Scientist: The target is a bacterial cupin domain-containing protein: MKKAVIFLCLLAGTLAAQEARVTPLLSKDLPDLPGKEGRMIIVNYPPGGSTAVHRHNADVFVYVMEGSVVMQVKGGKQMTLTAGQSFYEAPGDIHLVSKNASTTAPAKFVVFFVTDKGAPISTPVK

The starting minibinder is: EDYEENLKKLSPEDKEDIKEIFEVFVKIYEKIKKAKGEKDKQIAKALAKILKLFDYILFYIYFEQ

Backbone model:
């Protein structure tokens, strides 16, 4: 029995558990806001999971349902959020950090967007 | 895409959490809607838009058996 074998098995397991799971829940034109679309998603982070740096051209609200997440927009303070807490992103903000605060427990949060109709919910940042 | 189907598949607990989120957002909005600060005004305007989206969210959740 060798330590390297145990490490390899753990690495394979952690690699499979790293990806965020995004569940789209609603996309709706908002007649009271001409040219705007509302969207809602749930994101599940496995332990240690994260989302790459991205931008939303939208008003974005995050609400933490389970666990704990670290959130930061460029130019803002890094915040650790737990269940019941929320986070706002303004149109054009660069989301520098979005990650599970835990390496041992999952996190779950819901995201609400108001975007221009047909716009992507996020775009990568180089 | 089947966004409506995914809403229907939410657990009863998740549906209840979303209803509670609506109440929380309403309370935050009521506290800040008359705010004088630039940041709070921006948040209030954004939150007002999100609350309009909740008309649809709650309809699907509330009227699904």
């Amino acid at each position: 029995m060798k330590k390297a074998v145990i490490f390899l098995c753990l690495l394979a397991g952690t690699l499979a558990a790293q990806e965020a799971r995004v569940t789209p829940l609603l996309s709706k034109d908002l007649p009271d806001l001409p040219g705007k679309e509302g969207r809602m998603i749930i994101v599940n982070y496995p332990p240690g999971g994260s989302t790459a740096v991205h931008r939303h051209n939208a008003d974005v609200f995050v609400y933490v349902m389970e666990g704990s997440v670290v959130m930061q927009v460029k130019g803002g303070k890094q915040m650790t959020l737990t269940a019941g807490q929320s986070f706002y992103e303004a149109p054009g903000d660069i989301h520098l950090v979005s990650k599970n605060a835990s390496t041992t427990a999952p996190a779950k949060f819901v995201v609400f967007f108001v975007t221009d109709k047909g716009a992507p919910i996020s775009t990568p940042v180089k | 895409e089947d966004y409506e189907e995914n809403l229907k598949k939410l657990s009863p607990e998740d549906k209840e959490d979303i209803k509670e989120i609506f109440e929380v957002f309403v309370k935050i909005y009521e506290k800040i809607k008359k705010a004088k600060g630039e940041k709070d005004k921006q948040i209030a305007k954004a939150l007002a838009k999100i609350l309009k989206l909740f008309d649809y969210i709650l309809f699907y959740i509330y009227f699904e058996q």

Colleague: All structures here are computed, so every effect on binding is a prediction rather than a measurement.

Scientist: What does L53I do? Binder Leu53 rests against target Leu30, Gly38 and Arg39.

Colleague: It comes out behind the starting design in the prediction. Isoleucine keeps target Gly38 and gains Leu26 but loses Leu30 and Arg39, perhaps because branching near the backbone fits less well.

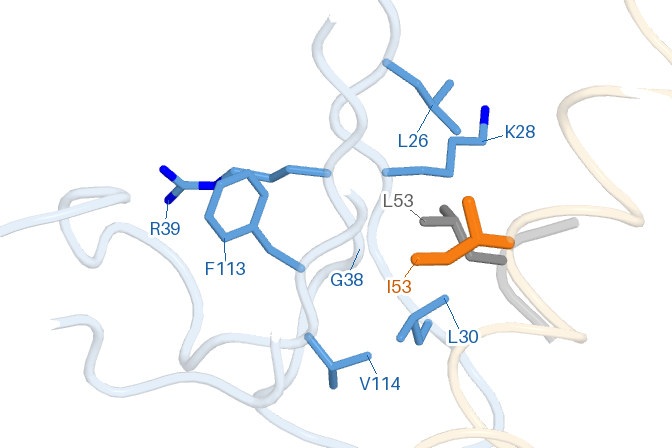
L53I near target Leu26, Leu30 and Gly38, with the old side chain gray, the new one orange and target residues blue. Only one of the repeated predictions is pictured each time, with dashes for its possible hydrogen bonds; only those that persist from model to model count as bonds in the text.

Scientist: And Y3F+N6R+D14E+A44L? Binder Tyr3 lies along target Pro24 to Ser27, Asn6 hydrogen-bonds to Pro24's backbone, Asp14 pairs with target Lys108, and Ala44 makes no lasting contact.

Colleague: The set is predicted to be strongly deleterious. No reliable bound arrangement emerges, so the cause is unclear.

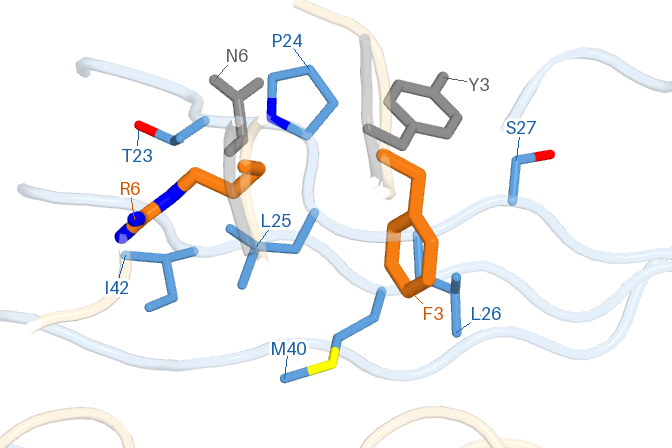
Y3F and N6R, overlaid on the earlier pose, beside target Thr23 to Ser27.

Scientist: What about I50S? Ile50, on the binder's third helix, touches target Phe61, Phe112 and Val114.

Colleague: It is predicted to diminish binding sharply, leaving the binder's placement uncertain. Small, polar serine probably covers this hydrophobic patch poorly.

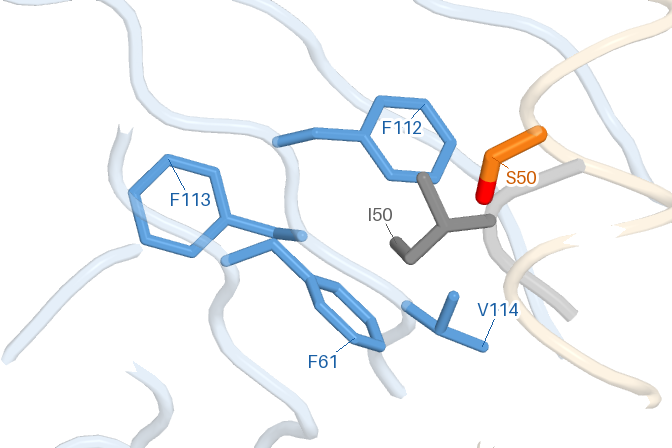
I50S beside target Phe61, Phe112 and Val114.

Scientist: How does L7Q+I43L+K49F+I50H fare? Besides Ile50, it alters binder Leu7 on target Leu25, Ile43 on target Phe61 and Tyr88, and Lys49, salt-bridged to target Asp59.

Colleague: It comes out far behind in the prediction, without a convincing complex. Polar histidine on the hydrophobic patch may contribute.

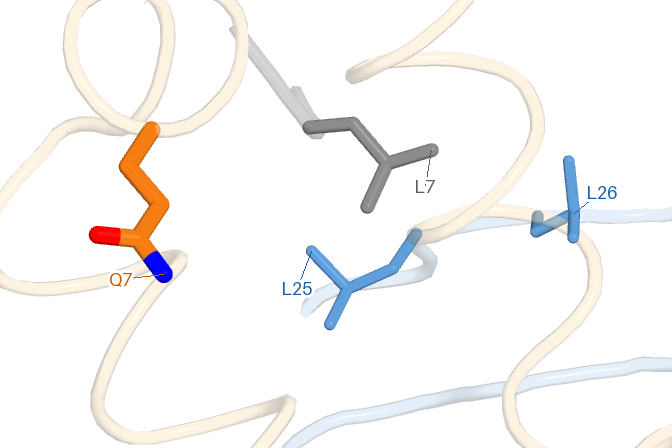
L7Q, overlaid on the earlier pose, near target Leu25 and Leu26.

Scientist: And L7Y+I21V+I50E+Y56I? Along with binder Leu7 and Ile50, this changes Ile21, against target Tyr63 and Phe112, and Tyr56, against target Lys28 and Leu30.

Colleague: It is predicted to be highly deleterious, and the docking is unresolved. Burying glutamate at position 50 could be costly, though its effect is not isolated.

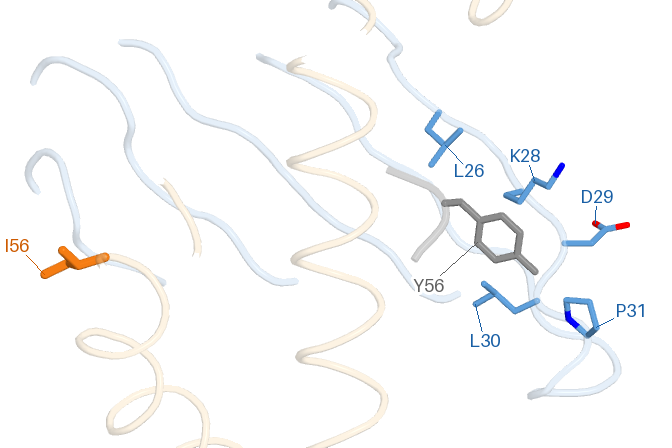
Y56I, overlaid on the earlier pose, near target Lys28 and Leu30.

Scientist: What happens with V26S? Binder Val26, on the second helix, has no stable target contact.

Colleague: It is predicted to be neutral and is not kept. Serine also stays clear of the target, which likely explains the tolerance.

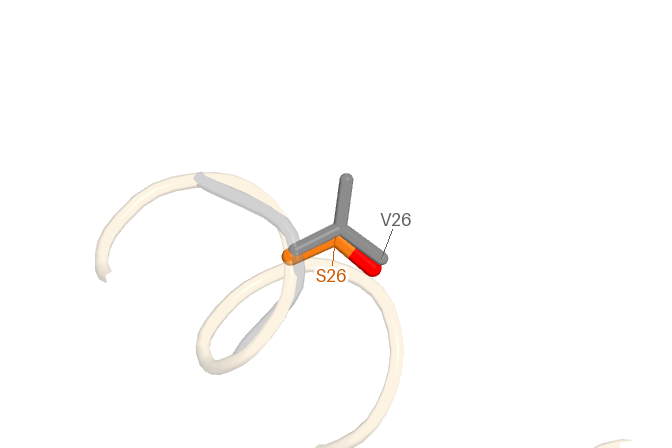
V26S, with no target residue near enough to draw.

Scientist: And L47A, where binder Leu47 leans on target Phe61?

Colleague: That is predicted to diminish binding greatly. The binder has no dependable placement, suggesting that the aromatic ring needs more nonpolar bulk than alanine supplies.

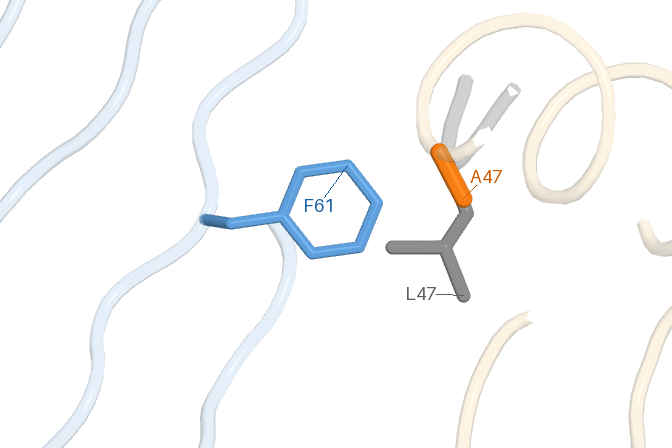
L47A beside target Phe61.

Scientist: What about K49V? Binder Lys49 touches target Leu33 and Val114 while pairing with Asp59.

Colleague: It comes out level in the prediction, so the starting design stays. Valine loses the salt bridge but keeps target Leu33 and Val114 and adds Leu30. Nonpolar packing may offset the missing charge pair.

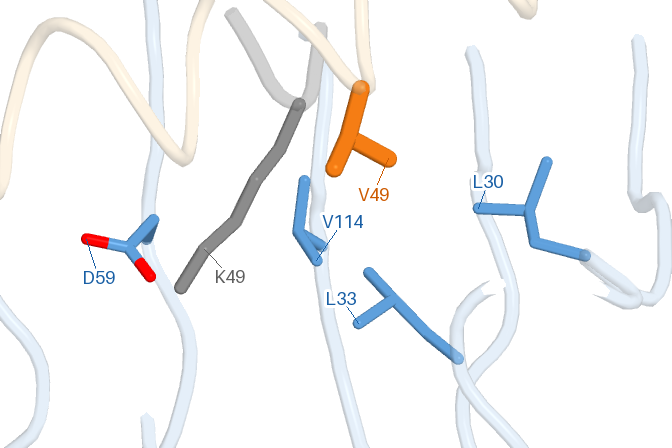
K49V among target Leu30, Leu33, Asp59 and Val114.

Scientist: And L7M+D14E+F25R+K52G? Binder Leu7 meets target Leu25, Phe25 meets target Phe61 and Phe112, and Asp14 and Lys52 pair with target Lys108 and Asp32, respectively.

Colleague: This trial comes out far behind in the prediction, with no trustworthy pose. Arginine among aromatic rings and helix-loosening glycine are both plausible causes.

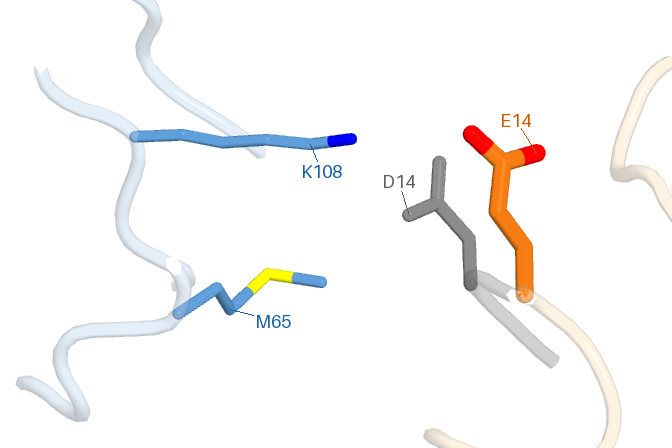
D14E, overlaid on the earlier pose, near target Met65 and Lys108.

Scientist: What does D17I do? Binder Asp17 only grazes target Met65.

Colleague: It is predicted to boost binding and becomes the best design so far, the base for what follows. Isoleucine settles against Met65, whose nonpolar side chain probably prefers a hydrocarbon neighbor to a carboxylate.

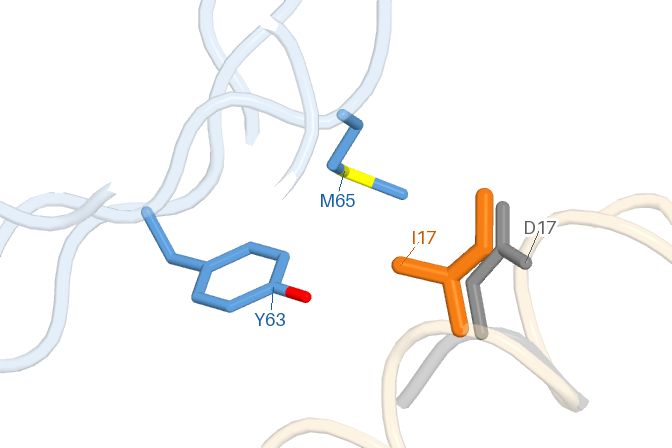
D17I beside target Tyr63 and Met65.

Scientist: And F54L? Binder Phe54 contacts target Phe112.

Colleague: Against the D17I design, it is predicted to be strongly deleterious. Leucine still reaches Phe112, while binder Ile18 gains target Met40 and binder Leu53 loses target Leu26. Those shifts hardly explain so large a drop.

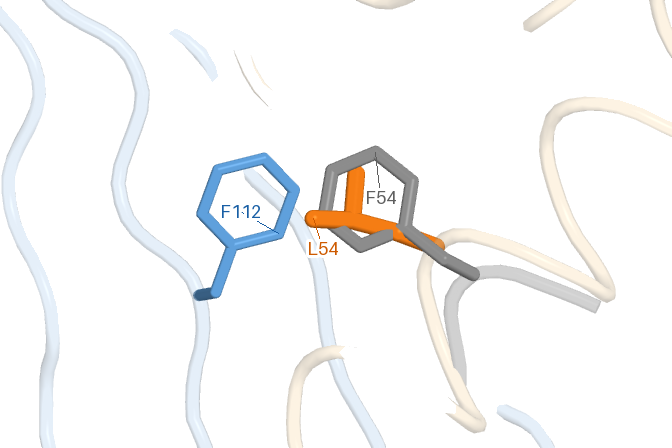
F54L beside target Phe112.

Scientist: How about L7V+Q42E+L53K+Y60W? Binder Leu7 now skims target Leu25 and Met40, Gln42 meets target Tyr88, Leu53 lies against target Leu26 and Leu30, and Tyr60 hydrogen-bonds to target Lys28.

Colleague: Together they are predicted to diminish binding severely, and no clear interface emerges. Lysine's charge may sit badly among the target's leucines.

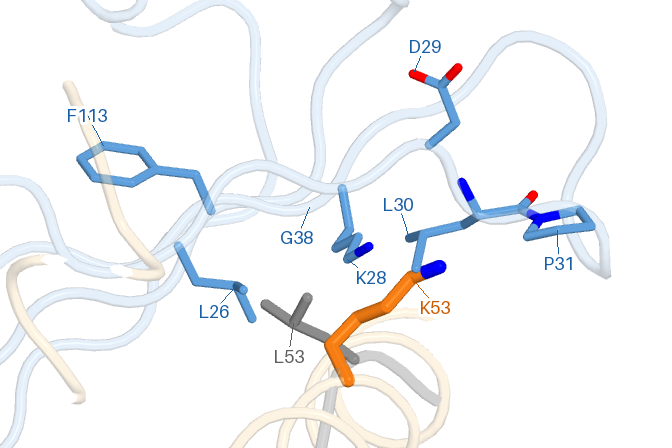
L53K, overlaid on the earlier pose, near target Leu26, Leu30 and Gly38.

Scientist: And I21T, where binder Ile21 touches target Tyr63 and Phe112?

Colleague: It is predicted to be neutral and is set aside. Threonine keeps both partners, and binder Val24 and Phe25 now reach Tyr63. Its isoleucine-like branching may preserve enough of the fit.

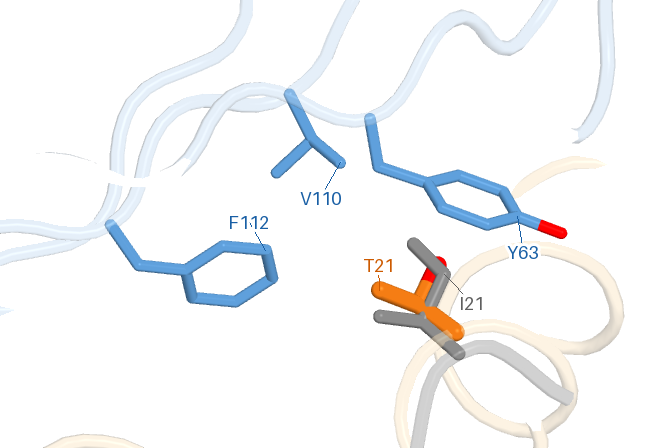
I21T near target Tyr63, Val110 and Phe112.

Scientist: What of E4D+N6L+I21L+I43M? Binder Glu4 brushes target Leu25, Asn6 bonds to target Pro24's backbone, and Ile21 and Ile43 cover target aromatics including Tyr63 and Phe61.

Colleague: It comes out far behind in the prediction, with its docking uncertain. Leucine cannot make asparagine's side-chain hydrogen bonds, but altered packing could matter just as much.

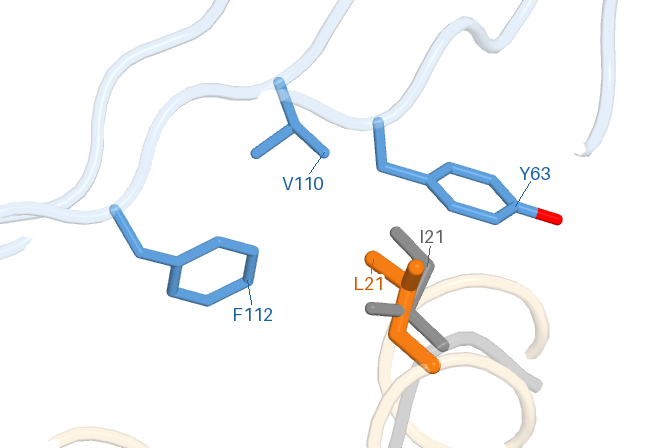
I21L near target Tyr63, Val110 and Phe112.

Scientist: And I21W+V24I+K49W+Y56M? Binder Ile21 meets target Tyr63, Val24 has no regular partner, Lys49 pairs with target Asp59, and Tyr56 touches target Lys28.

Colleague: The combination is predicted to be very deleterious. No credible complex results, possibly because the bulky tryptophans crowd the interface.

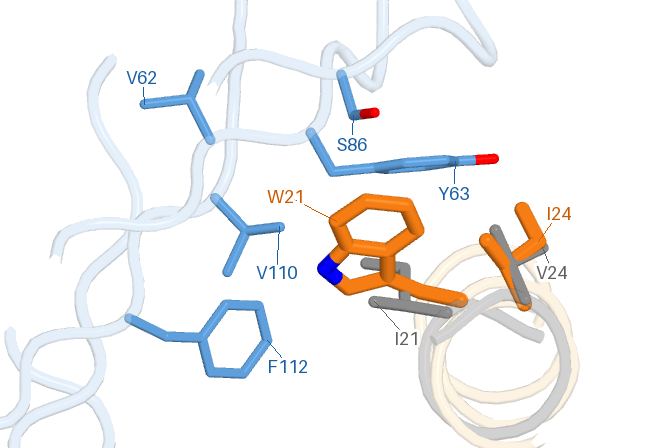
I21W and V24I near target Tyr63, Ser86 and Phe112.

Scientist: What about E1K+D14A+I17L+I21T? Binder Glu1 has no lasting target contact, Asp14 pairs with target Lys108, Asp14 and Ile17 touch target Met65, and Ile21 meets target Tyr63 and Phe112.

Colleague: It is predicted to diminish binding greatly, with no settled pose. Since I21T alone appears neutral, the lost salt bridge or reshaped position 17 may be involved.

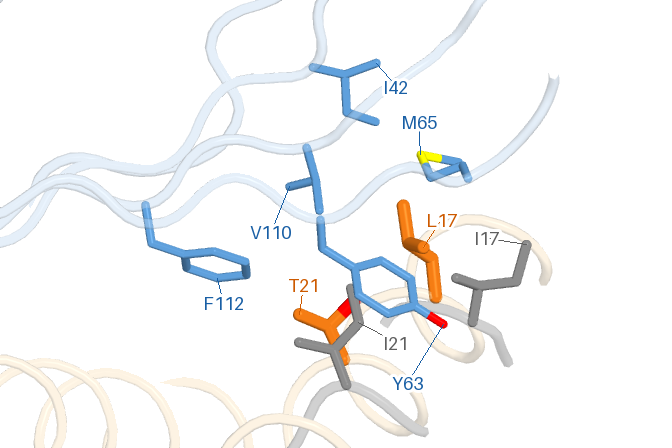
I21T and I17L near target Tyr63, Met65 and Phe112.

Scientist: And I21T+Q42H+I50V+F54L? Binder Gln42 touches target Tyr88, while binder Ile21, Ile50 and Phe54 all meet target Phe112.

Colleague: It comes out ahead in the prediction and is carried forward as the best design so far. Binder His42 hydrogen-bonds to target Asp59, which loses its salt bridge to binder Lys49. The smaller Thr21, Val50 and Leu54 all retain Phe112, binder Ile18 gains target Met40, and binder Val24 and Phe25 gain target Tyr63.

Alone, I21T is predicted to be neutral and F54L strongly deleterious, so context seems to matter. Shrinking these side chains together may let the helices reseat, or the new hydrogen bond may compensate. No single substitution can take the credit.

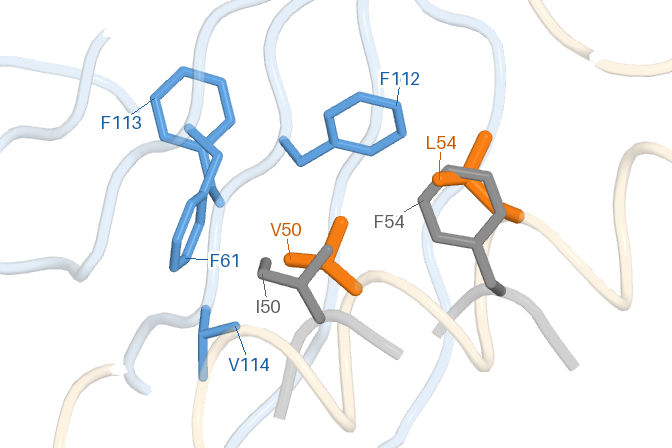
I50V and F54L near target Phe61, Phe112 and Val114.

Scientist: How does L7E+I17V+A46Y+K52E fare? Binder Leu7 touches target Leu25, Ile17 meets target Tyr63 and Met65, Ala46 sits against target Asp59 and Phe61, and Lys52 grazes target Asp32.

Colleague: It is predicted to be highly deleterious, leaving the contacts undefined. Tyrosine may overfill alanine's space, and Glu52 could repel Asp32.

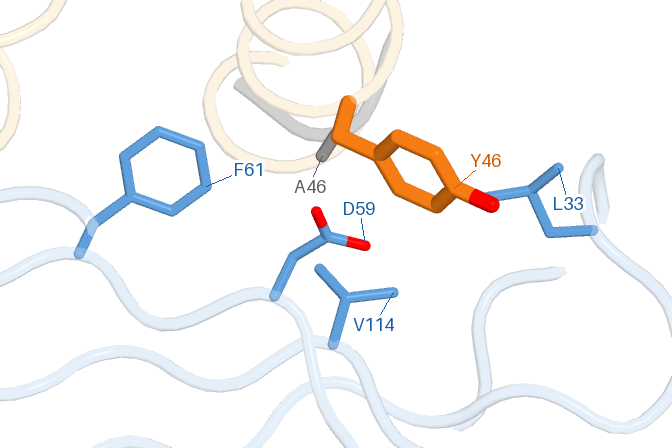
A46Y near target Asp59 and Phe61.

Scientist: And D14V+F25Y+L53Q+Y56F? Binder Asp14 pairs with target Lys108, Phe25 nestles among target Phe61, Tyr63 and Phe112, and Leu53 and Tyr56 share target Leu26.

Colleague: In the prediction it comes out far behind, with no reliable placement. Losing the salt bridge and adding polar groups at nonpolar contacts could both contribute.

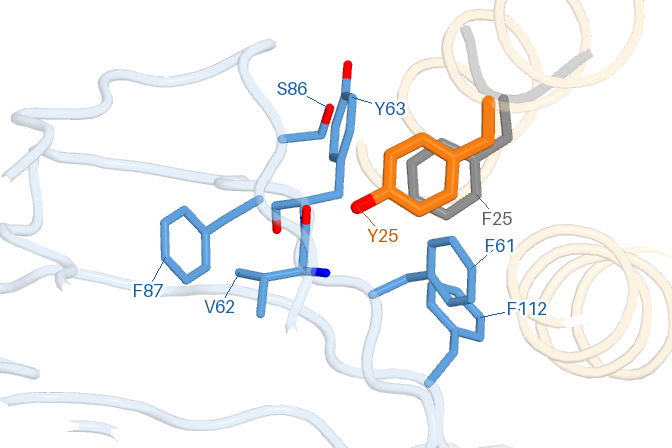
F25Y, overlaid on the earlier pose, near target Phe61, Tyr63 and Phe112.

Scientist: Which design is best overall?

Colleague: The one carrying D17I+I21T+Q42H+I50V+F54L, which comes out far ahead of the start in the prediction and has a confidently modeled interface: EDYEENLKKLSPEDKEIIKETFEVFVKIYEKIKKAKGEKDKHIAKALAKVLKLLDYILFYIYFEQ

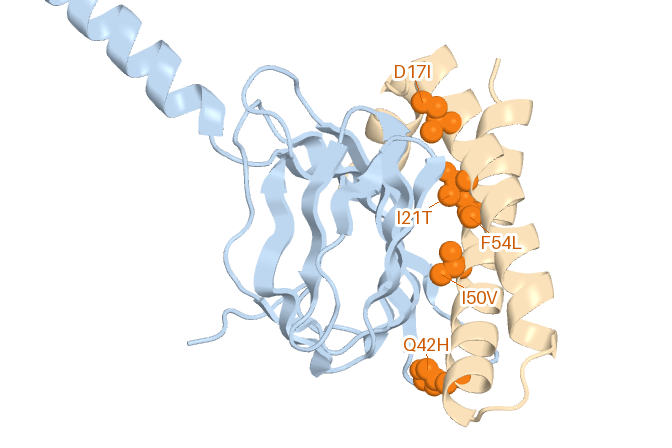
The final complex, with the target pale blue, the binder pale orange and substituted side chains as orange spheres.

Scientist: So what does this target want from a binder?

Colleague: The predictions favor nonpolar cover over the target strands bearing Phe61, Tyr63, Met65 and Phe112. The clearest evidence supports isoleucine at binder position 17, leucine at 47, and a branched hydrophobic residue at 50. Binder Phe25 and Leu54 share that surface, although Leu54 is favored only in combination. Near target Leu26 and Gly38, binder position 53 prefers leucine to isoleucine.

Around that core, the favored design pairs binder Asn6 with target Pro24's backbone, Asp14 with target Lys108, and His42 with target Asp59, though none is tested alone. Binder position 21 tolerates threonine, and 49 tolerates valine. The predictions argue against alanine at 47, serine at 50 and, less certainly, charged or much larger side chains within the hydrophobic interface.